The target was an orphan protein from Pseudoalteromonas, and the binder was a 94-residue minibinder.

Target sequence: MNQAVLFNDDVSFDAQLQQLTFSAMANGQLIQCVIELTNFKLANKNEALVYFQLYKFDYEELAEQLIEDEEYDDNGLIVITQEF

Starting binder sequence: SPKEKAKQEVIAALVEVASNIQNGKSKEEIIASFENLLVVAKKNGANYQEVYDGGAELLKQVKGFKDKDPKKVKEFGKEIIKQLRIYVAIAAAQ

A model of the two together, with the target as the first chain:
Amino acid sequence: MNQAVLFNDDVSFDAQLQQLTFSAMANGQLIQCVIELTNFKLANKNEALVYFQLYKFDYEELAEQLIEDEEYDDNGLIVITQEF
Amino acid sequence: SPKEKAKQEVIAALVEVASNIQNGKSKEEIIASFENLLVVAKKNGANYQEVYDGGAELLKQVKGFKDKDPKKVKEFGKEIIKQLRIYVAIAAAQ
């Protein structure tokens, strides 16, 4: 593959923080992407996986843009706050 | 409960279709997951008639889509997934 960013199928969910985490490879580096949810709550991992599968294209496009723009936070993470 | 089990079965079938599209499964595999959705929606009764009717319409669109341009295939898939989200919301409200 000649894509600049490749996403792994490794989503995980932290119910207390209401965060979904998935990773990408870009230029040989593993990059962690975090979705921070504030406007609704996902009750458990199954709900989180349903949500991520429904919006996977959108979140991967957002993450790719942030990586291309080098918009890493102070810890080197890509943080996405968009909710759908 | 039987009502909650029906809801979760229909949602799971809808999500499987969305997953197959986003993971680049073959047209044949995507069609099969739509056909399973129709079976699941029908067997779970009249509360899921709108999901059945919507799924059948989307399946017709998938079968009729012939373009092989990767950009158009991806855009088509995104449109199908937008509609699938509507039916997930309808199923979840049951």
């Amino acid at each position: 593959m000649n894509q600049a960013v490749l996403f792994n199928d490794d989503v995980s969910f932290d119910a207390q923080l209401q965060q979904l985490t998935f990773s990408a490879m870009a230029n040989g580096q593993l990059i962690q992407c975090v979705i921070e949810l504030t406007n609704f709550k996902l009750a458990n991992k199954n709900e989180a996986l349903v949500y991520f599968q429904l919006y996977k294209f959108d979140y991967e496009e957002l993450a790719e843009q942030l990586i291309e723009d080098e918009e890493y936070d102070d810890n080197g993470l890509i943080v996405i706050t968009q909710e759908f | 409960s039987p009502k909650e089990k029906a809801k979760q079965e229909v949602i799971a079938a809808l999500v499987e279709v969305a997953s197959n599209i986003q993971n680049g499964k073959s047209k044949e595999e995507i069609i099969a997951s739509f056909e399973n959705l129709l079976v699941v929606a029908k067997k779970n009764g009249a509360n899921y008639q709108e999901v059945y009717d919507g799924g059948a319409e989307l399946l017709k669109q998938v079968k009729g889509f012939k373009d092989k341009d990767p950009k158009k295939v991806k855009e088509f898939g995104k449109e199908i997934i937008k509609q699938l989200r509507i039916y997930v919301a309808i199923a979840a409200a049951q």

The site was a helical patch of the target that combined hydrophobic and aromatic residues (V50, L54, Y55, F57) with polar and charged ones (Q53, K56, D58, E61). The starting binder faced it with helices 1 and 4. All structures and effects on binding described here were computed predictions, and none was measured in the laboratory. Each step made substitutions in the working design, the best up to that point, and was compared with it.

## Step 1: K5E and Q22N

Both substitutions lay in binder helix 1. K5 had no stable contact with the target, whereas Q22 hydrogen-bonded to the backbone of target Q53, K56 and F57 and rested against K56 and F57. The variant ranked better and became the working design.

N22 hydrogen-bonded to both the backbone and the side chain of target Q53 and stayed against K56. E5 made no lasting contact, and binder K74 lost its salt bridge to target E61. The shorter amide may have suited Q53, although its effect was not separated from the charge reversal at position 5.

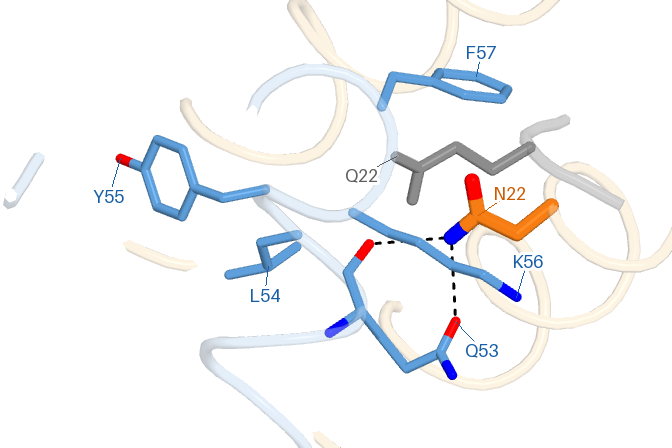
Q22N beside target Q53, L54, Y55, K56 and F57, with the old side chain in gray, the new one in orange and target residues in blue. Each close-up shows one of several predicted models, with close polar atoms joined by dashes; the description keeps to bonds found in a majority of the models.

## Step 2: N22M

Methionine replaced binder N22, which had hydrogen-bonded to target Q53 and leaned on K56. This design ranked far worse and was dropped. The model could not place it reliably on the target, probably because the longer, nonpolar side chain could not reproduce the amide's hydrogen bonds.

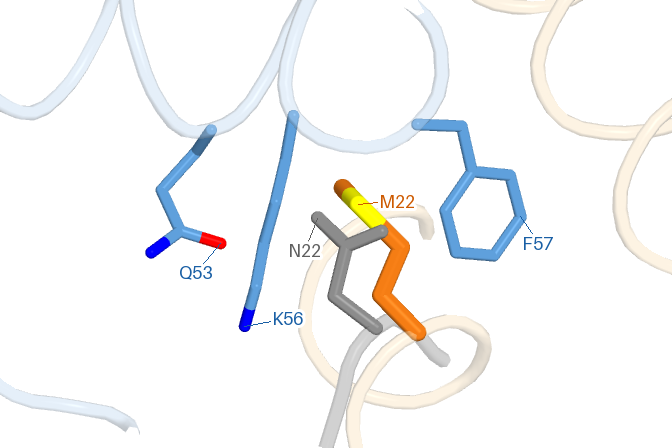
N22M with target Q53, K56 and F57.

## Step 3: A18S

Binder A18, in helix 1, only grazed target Q53. With serine there, the design ranked far worse, so alanine stayed. No dependable binding pose emerged. The slight original contact did not explain so large an effect, though a hydroxyl may have been costly in a partly buried position.

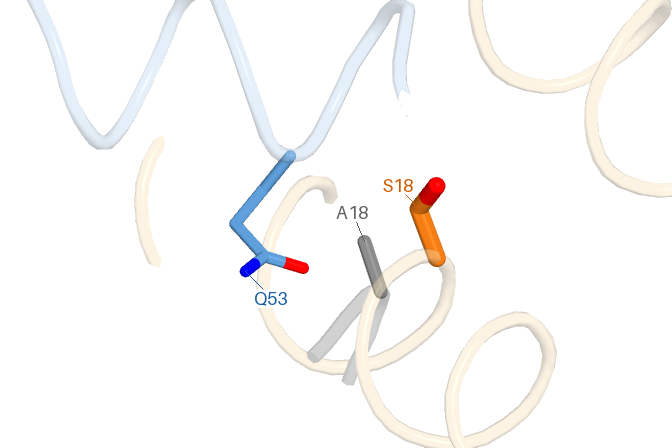
A18S next to target Q53.

## Step 4: N23S and R85W

Binder N23, in helix 1, hydrogen-bonded to target K56. Binder R85, in helix 4, hydrogen-bonded to the backbone of target L54, lay against L54 and Y55, and formed a salt bridge with D58. Changing them to serine and tryptophan gave a design that ranked worse, and neither change was kept.

The binder shifted on the target, with S23 brushing target D9 and W85 resting on V50 and L54. Binder K7 gained a salt bridge to target E47, and binder Q8 and I11 reached target N46. Meanwhile binder V15 left target Q53, and binder K78 left target F57 and E61. Losing the arginine's polar contacts may have allowed the shift, but either substitution could have contributed.

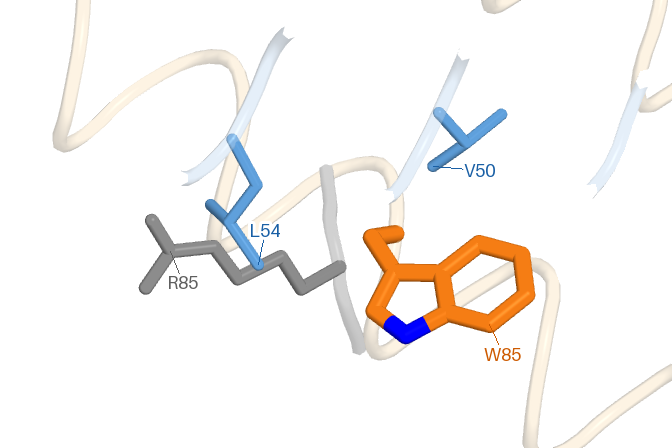
R85W with target V50 and L54, the old binder superposed on the new pose.

## Step 5: S19E

Glutamate replaced binder S19, a helix 1 residue in marginal contact with target Q53. The result ranked far better and was adopted as the working design. E19 lay against Q53, with no new hydrogen bond or salt bridge seen. A longer polar side chain plausibly fitted the glutamine better, although this contact alone did not account for the size of the gain.

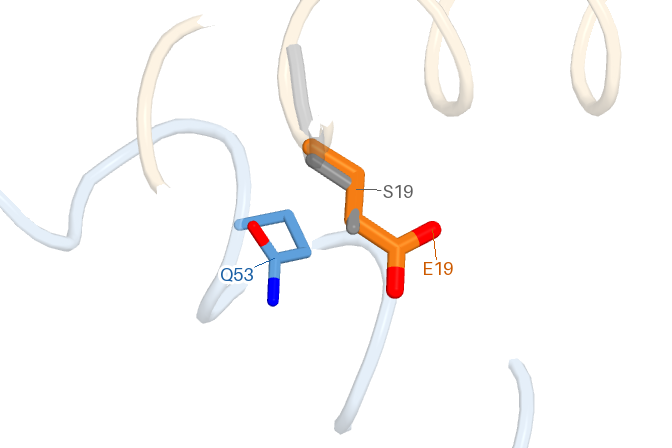
S19E beside target Q53.

## Step 6: K78F and R85V

In helix 4, binder K78 lay on target F57 and formed a salt bridge with E61, while binder R85 engaged target L54, Y55 and D58. With phenylalanine and valine in their places, the variant ranked far worse and was discarded. Its placement on the target was uncertain. Removing the positive charges opposite D58 and E61 was a likely cause, though the share of each substitution was unknown.

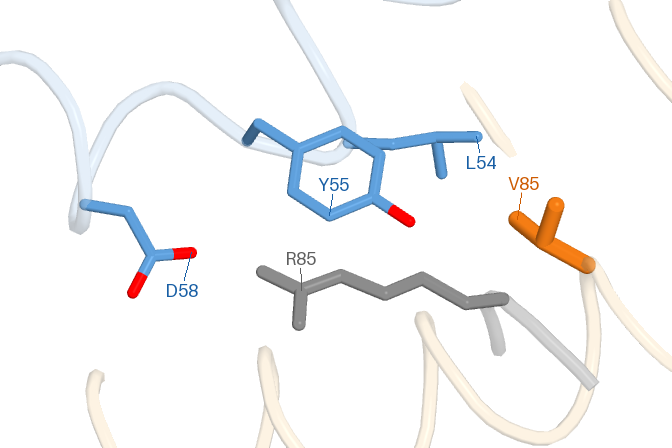
R85V with target L54, Y55 and D58, the variant superposed on the earlier design's pose.

## Step 7: E19L

Binder E19, which rested against target Q53, was changed to leucine. The ranking was far worse, and glutamate was retained. L19 still lay against Q53, but binder V15 lost its contact with that residue. Touching Q53 was evidently not enough, which suggested that the polarity or charge of glutamate mattered along with its reach.

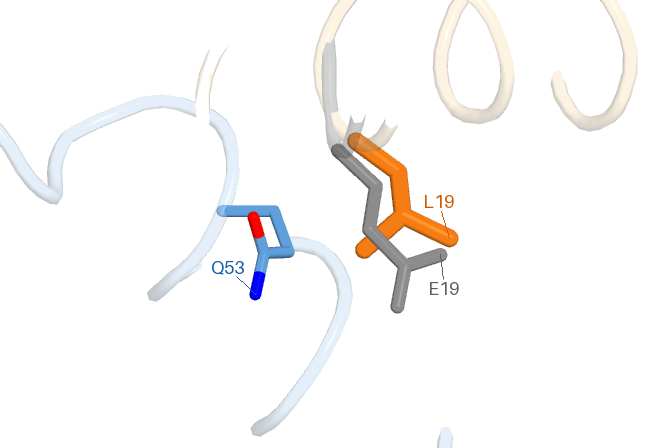
E19L beside target Q53.

## Step 8: R85Q

Glutamine replaced binder R85, the partner of target L54, Y55 and D58. This single substitution ranked far worse and was not carried forward. The model found no convincing arrangement of the complex. Glutamine can donate hydrogen bonds but is shorter and neutral, so the position probably needed arginine's length, its charge opposite D58, or both.

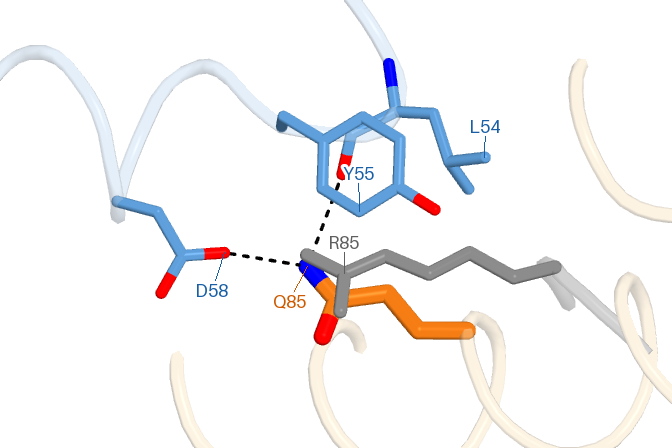
R85Q with target L54, Y55 and D58.

## Step 9: K78H and V88Q

Histidine replaced binder K78, which contacted target F57 and E61, and glutamine replaced binder V88, which sat on target L54 farther along helix 4. The ranking was essentially unchanged, and the working design stayed as it was.

H78 kept the F57 contact and exchanged the E61 salt bridge for a hydrogen bond to target D58. Q88 lay against target V50 and L54. Binder I11 gained contact with V50, while binder I81 lost contact with F57. These gains and losses may have offset one another.

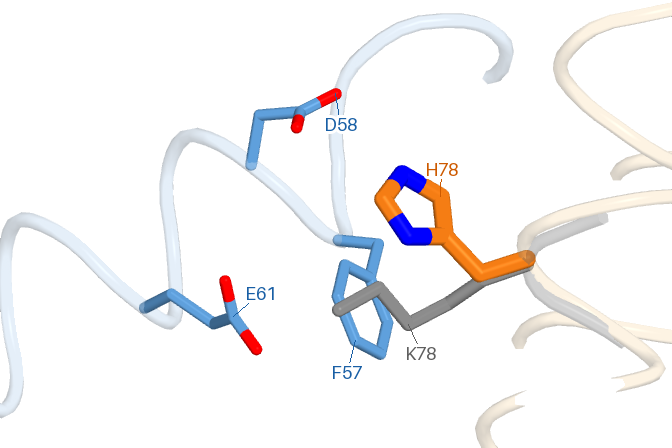
K78H with target F57, D58 and E61.

## Step 10: A18V and R85M

Binder A18, by then lightly touching target Q53 and L54, became valine, and binder R85, which engaged target L54, Y55 and D58, became methionine. Together they ranked far worse, and the pair was set aside. No reliable pose was obtained. Methionine could supply neither arginine's salt bridge nor its hydrogen bond to the target backbone, a possible explanation, but this step did not separate the two substitutions.

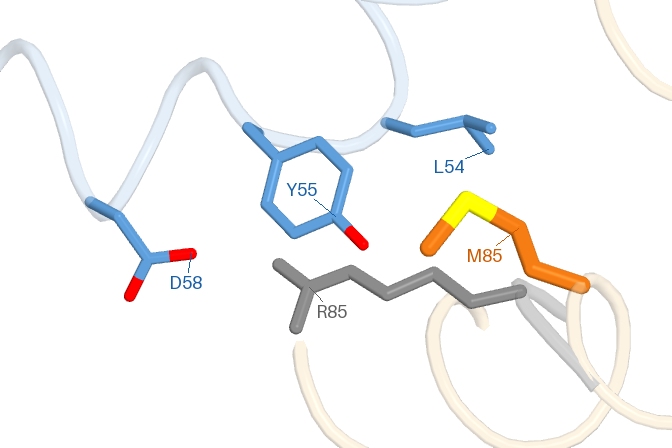
R85M with target L54, Y55 and D58, the variant overlaid on the earlier design's pose.

## Step 11: K78L

Leucine was placed at binder position 78, where lysine lay on target F57 and paired with E61. The variant ranked far worse, so lysine remained. L78 preserved the F57 contact without the salt bridge, and binder I81 lost a contact with target L54. Taken with the histidine variant, this suggested that position 78 needed a polar link to the target's acidic residues as well as contact with the ring.

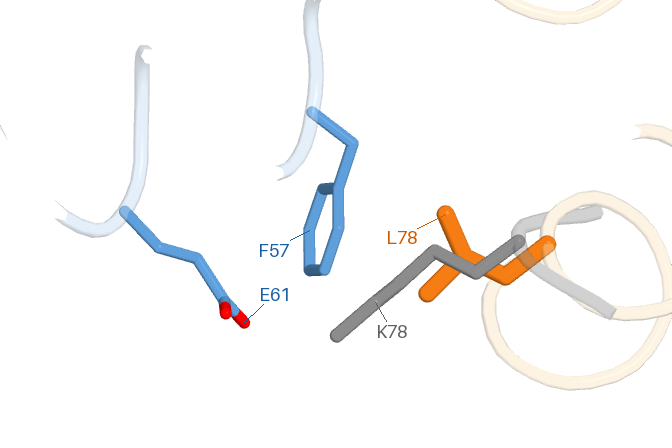
K78L with target F57 and E61.

## Step 12: Q8R and G77R

Arginines replaced binder Q8 in helix 1, which skimmed target N46, and binder G77 in helix 4, which skimmed target F57. The design ranked worse and was not kept. R8 had no persistent target contact, and R77 still only grazed F57. Neither new charge found a partner on the target, but the contacts did not otherwise explain the decline.

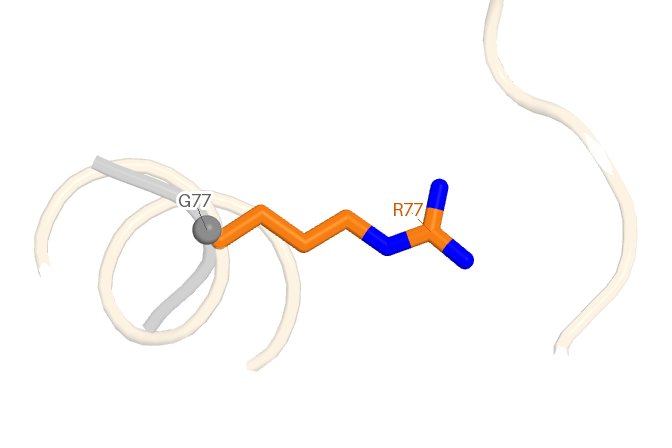
G77R, with no target residue near enough to be drawn.

## Step 13: I21M

Binder I21, in helix 1, sat against target F57. Exchanging it for methionine produced a far worse ranking, and isoleucine stayed. M21 made only glancing contact with F57. The branched, less flexible isoleucine may have given the aromatic ring a firmer surface.

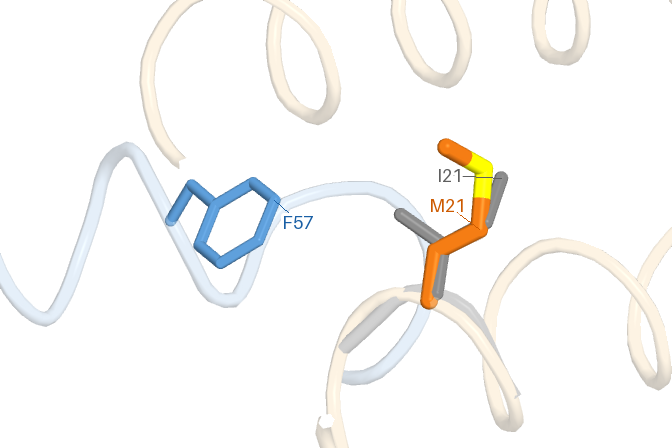
I21M next to target F57.

## Step 14: R85F

Phenylalanine took the place of binder R85, which lay along target L54 and Y55 and paired with D58. It ranked far worse, leaving the working design unchanged. The complex could not be modelled with confidence. In line with the other replacements here, hydrophobic bulk appeared unable to stand in for arginine's charge and hydrogen bonding.

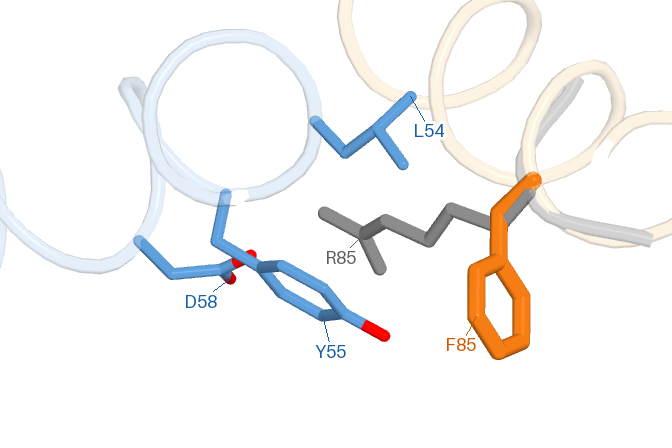
R85F with target L54, Y55 and D58, the variant superposed on the earlier design's pose.

## Step 15: N22S

Binder N22, hydrogen-bonded to target Q53 and in contact with K56, was shortened to serine. The resulting design ranked far worse and was dropped. S22 touched target K56 and F57 but made no hydrogen bond to Q53, and binder I81 lost contact with target L54. A small hydroxyl apparently lacked the reach and geometry of the asparagine amide.

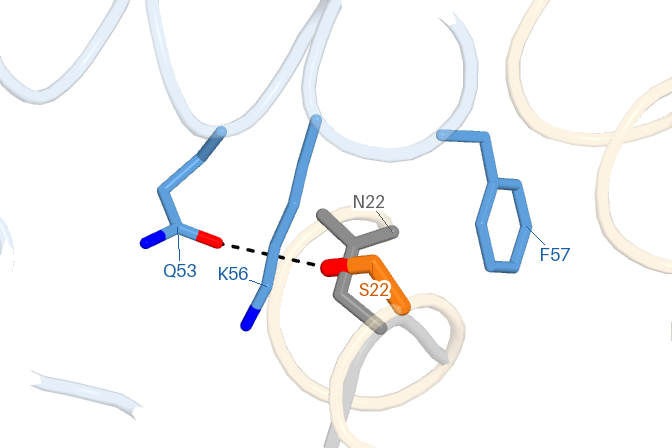
N22S with target Q53, K56 and F57.

## Step 16: A18V

Valine, this time on its own, replaced binder A18 and its faint contacts with target Q53 and L54. The variant ranked better and became the working design.

V18 settled against L54, although binder V15 lost contact with Q53 and binder I81 with L54. A slightly larger nonpolar side chain probably filled space beside the target leucine, consistent with the poor result for serine. The outcome also pointed to R85M as the likely liability in step 10.

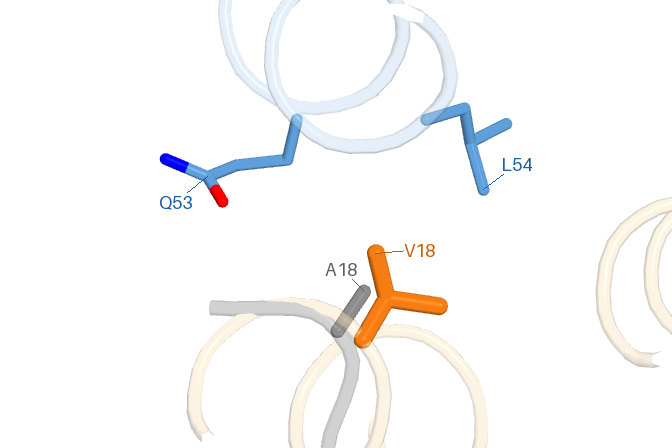
A18V with target Q53 and L54.

## Final design

The best design overall carried K5E, A18V, S19E and Q22N. It ranked far better than the starting binder, and its interface was predicted with confidence.

Final binder sequence: SPKEEAKQEVIAALVEVVENINNGKSKEEIIASFENLLVVAKKNGANYQEVYDGGAELLKQVKGFKDKDPKKVKEFGKEIIKQLRIYVAIAAAQ

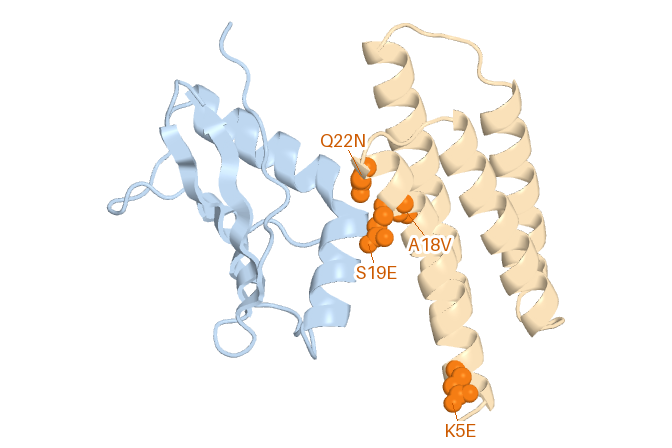
The final complex, with the target in pale blue, the binder in pale orange and side chains that differ from the start as orange spheres.

## What the predictions favored

On binder helix 4, the predictions favored long, positively charged side chains that crossed the target's hydrophobic patch to reach its acidic residues. R85 was the clearest case, contacting target L54, Y55 and F57 and pairing with D58, and every variant lacking it ranked worse or far worse. Binder K78 similarly spanned target F57 and E61, although histidine was tolerated there alongside V88Q.

On binder helix 1, they favored asparagine at 22 to hydrogen-bond with target Q53, glutamate at 19 beside that same residue, valine at 18 against target L54, and isoleucine at 21 near target F57. Binder V15, I81, K82 and V88 completed the cover of target V50, L54 and F57, but were not tested individually.

The changes to avoid, by these predictions, were neutral replacements for binder R85, purely hydrophobic residues at 19, 22 or 78, serine at 18 or 22, methionine at 21, and the pair of arginines at 8 and 77. Predicted binding was best when added nonpolar contact left the polar links to target Q53, D58 and E61 intact.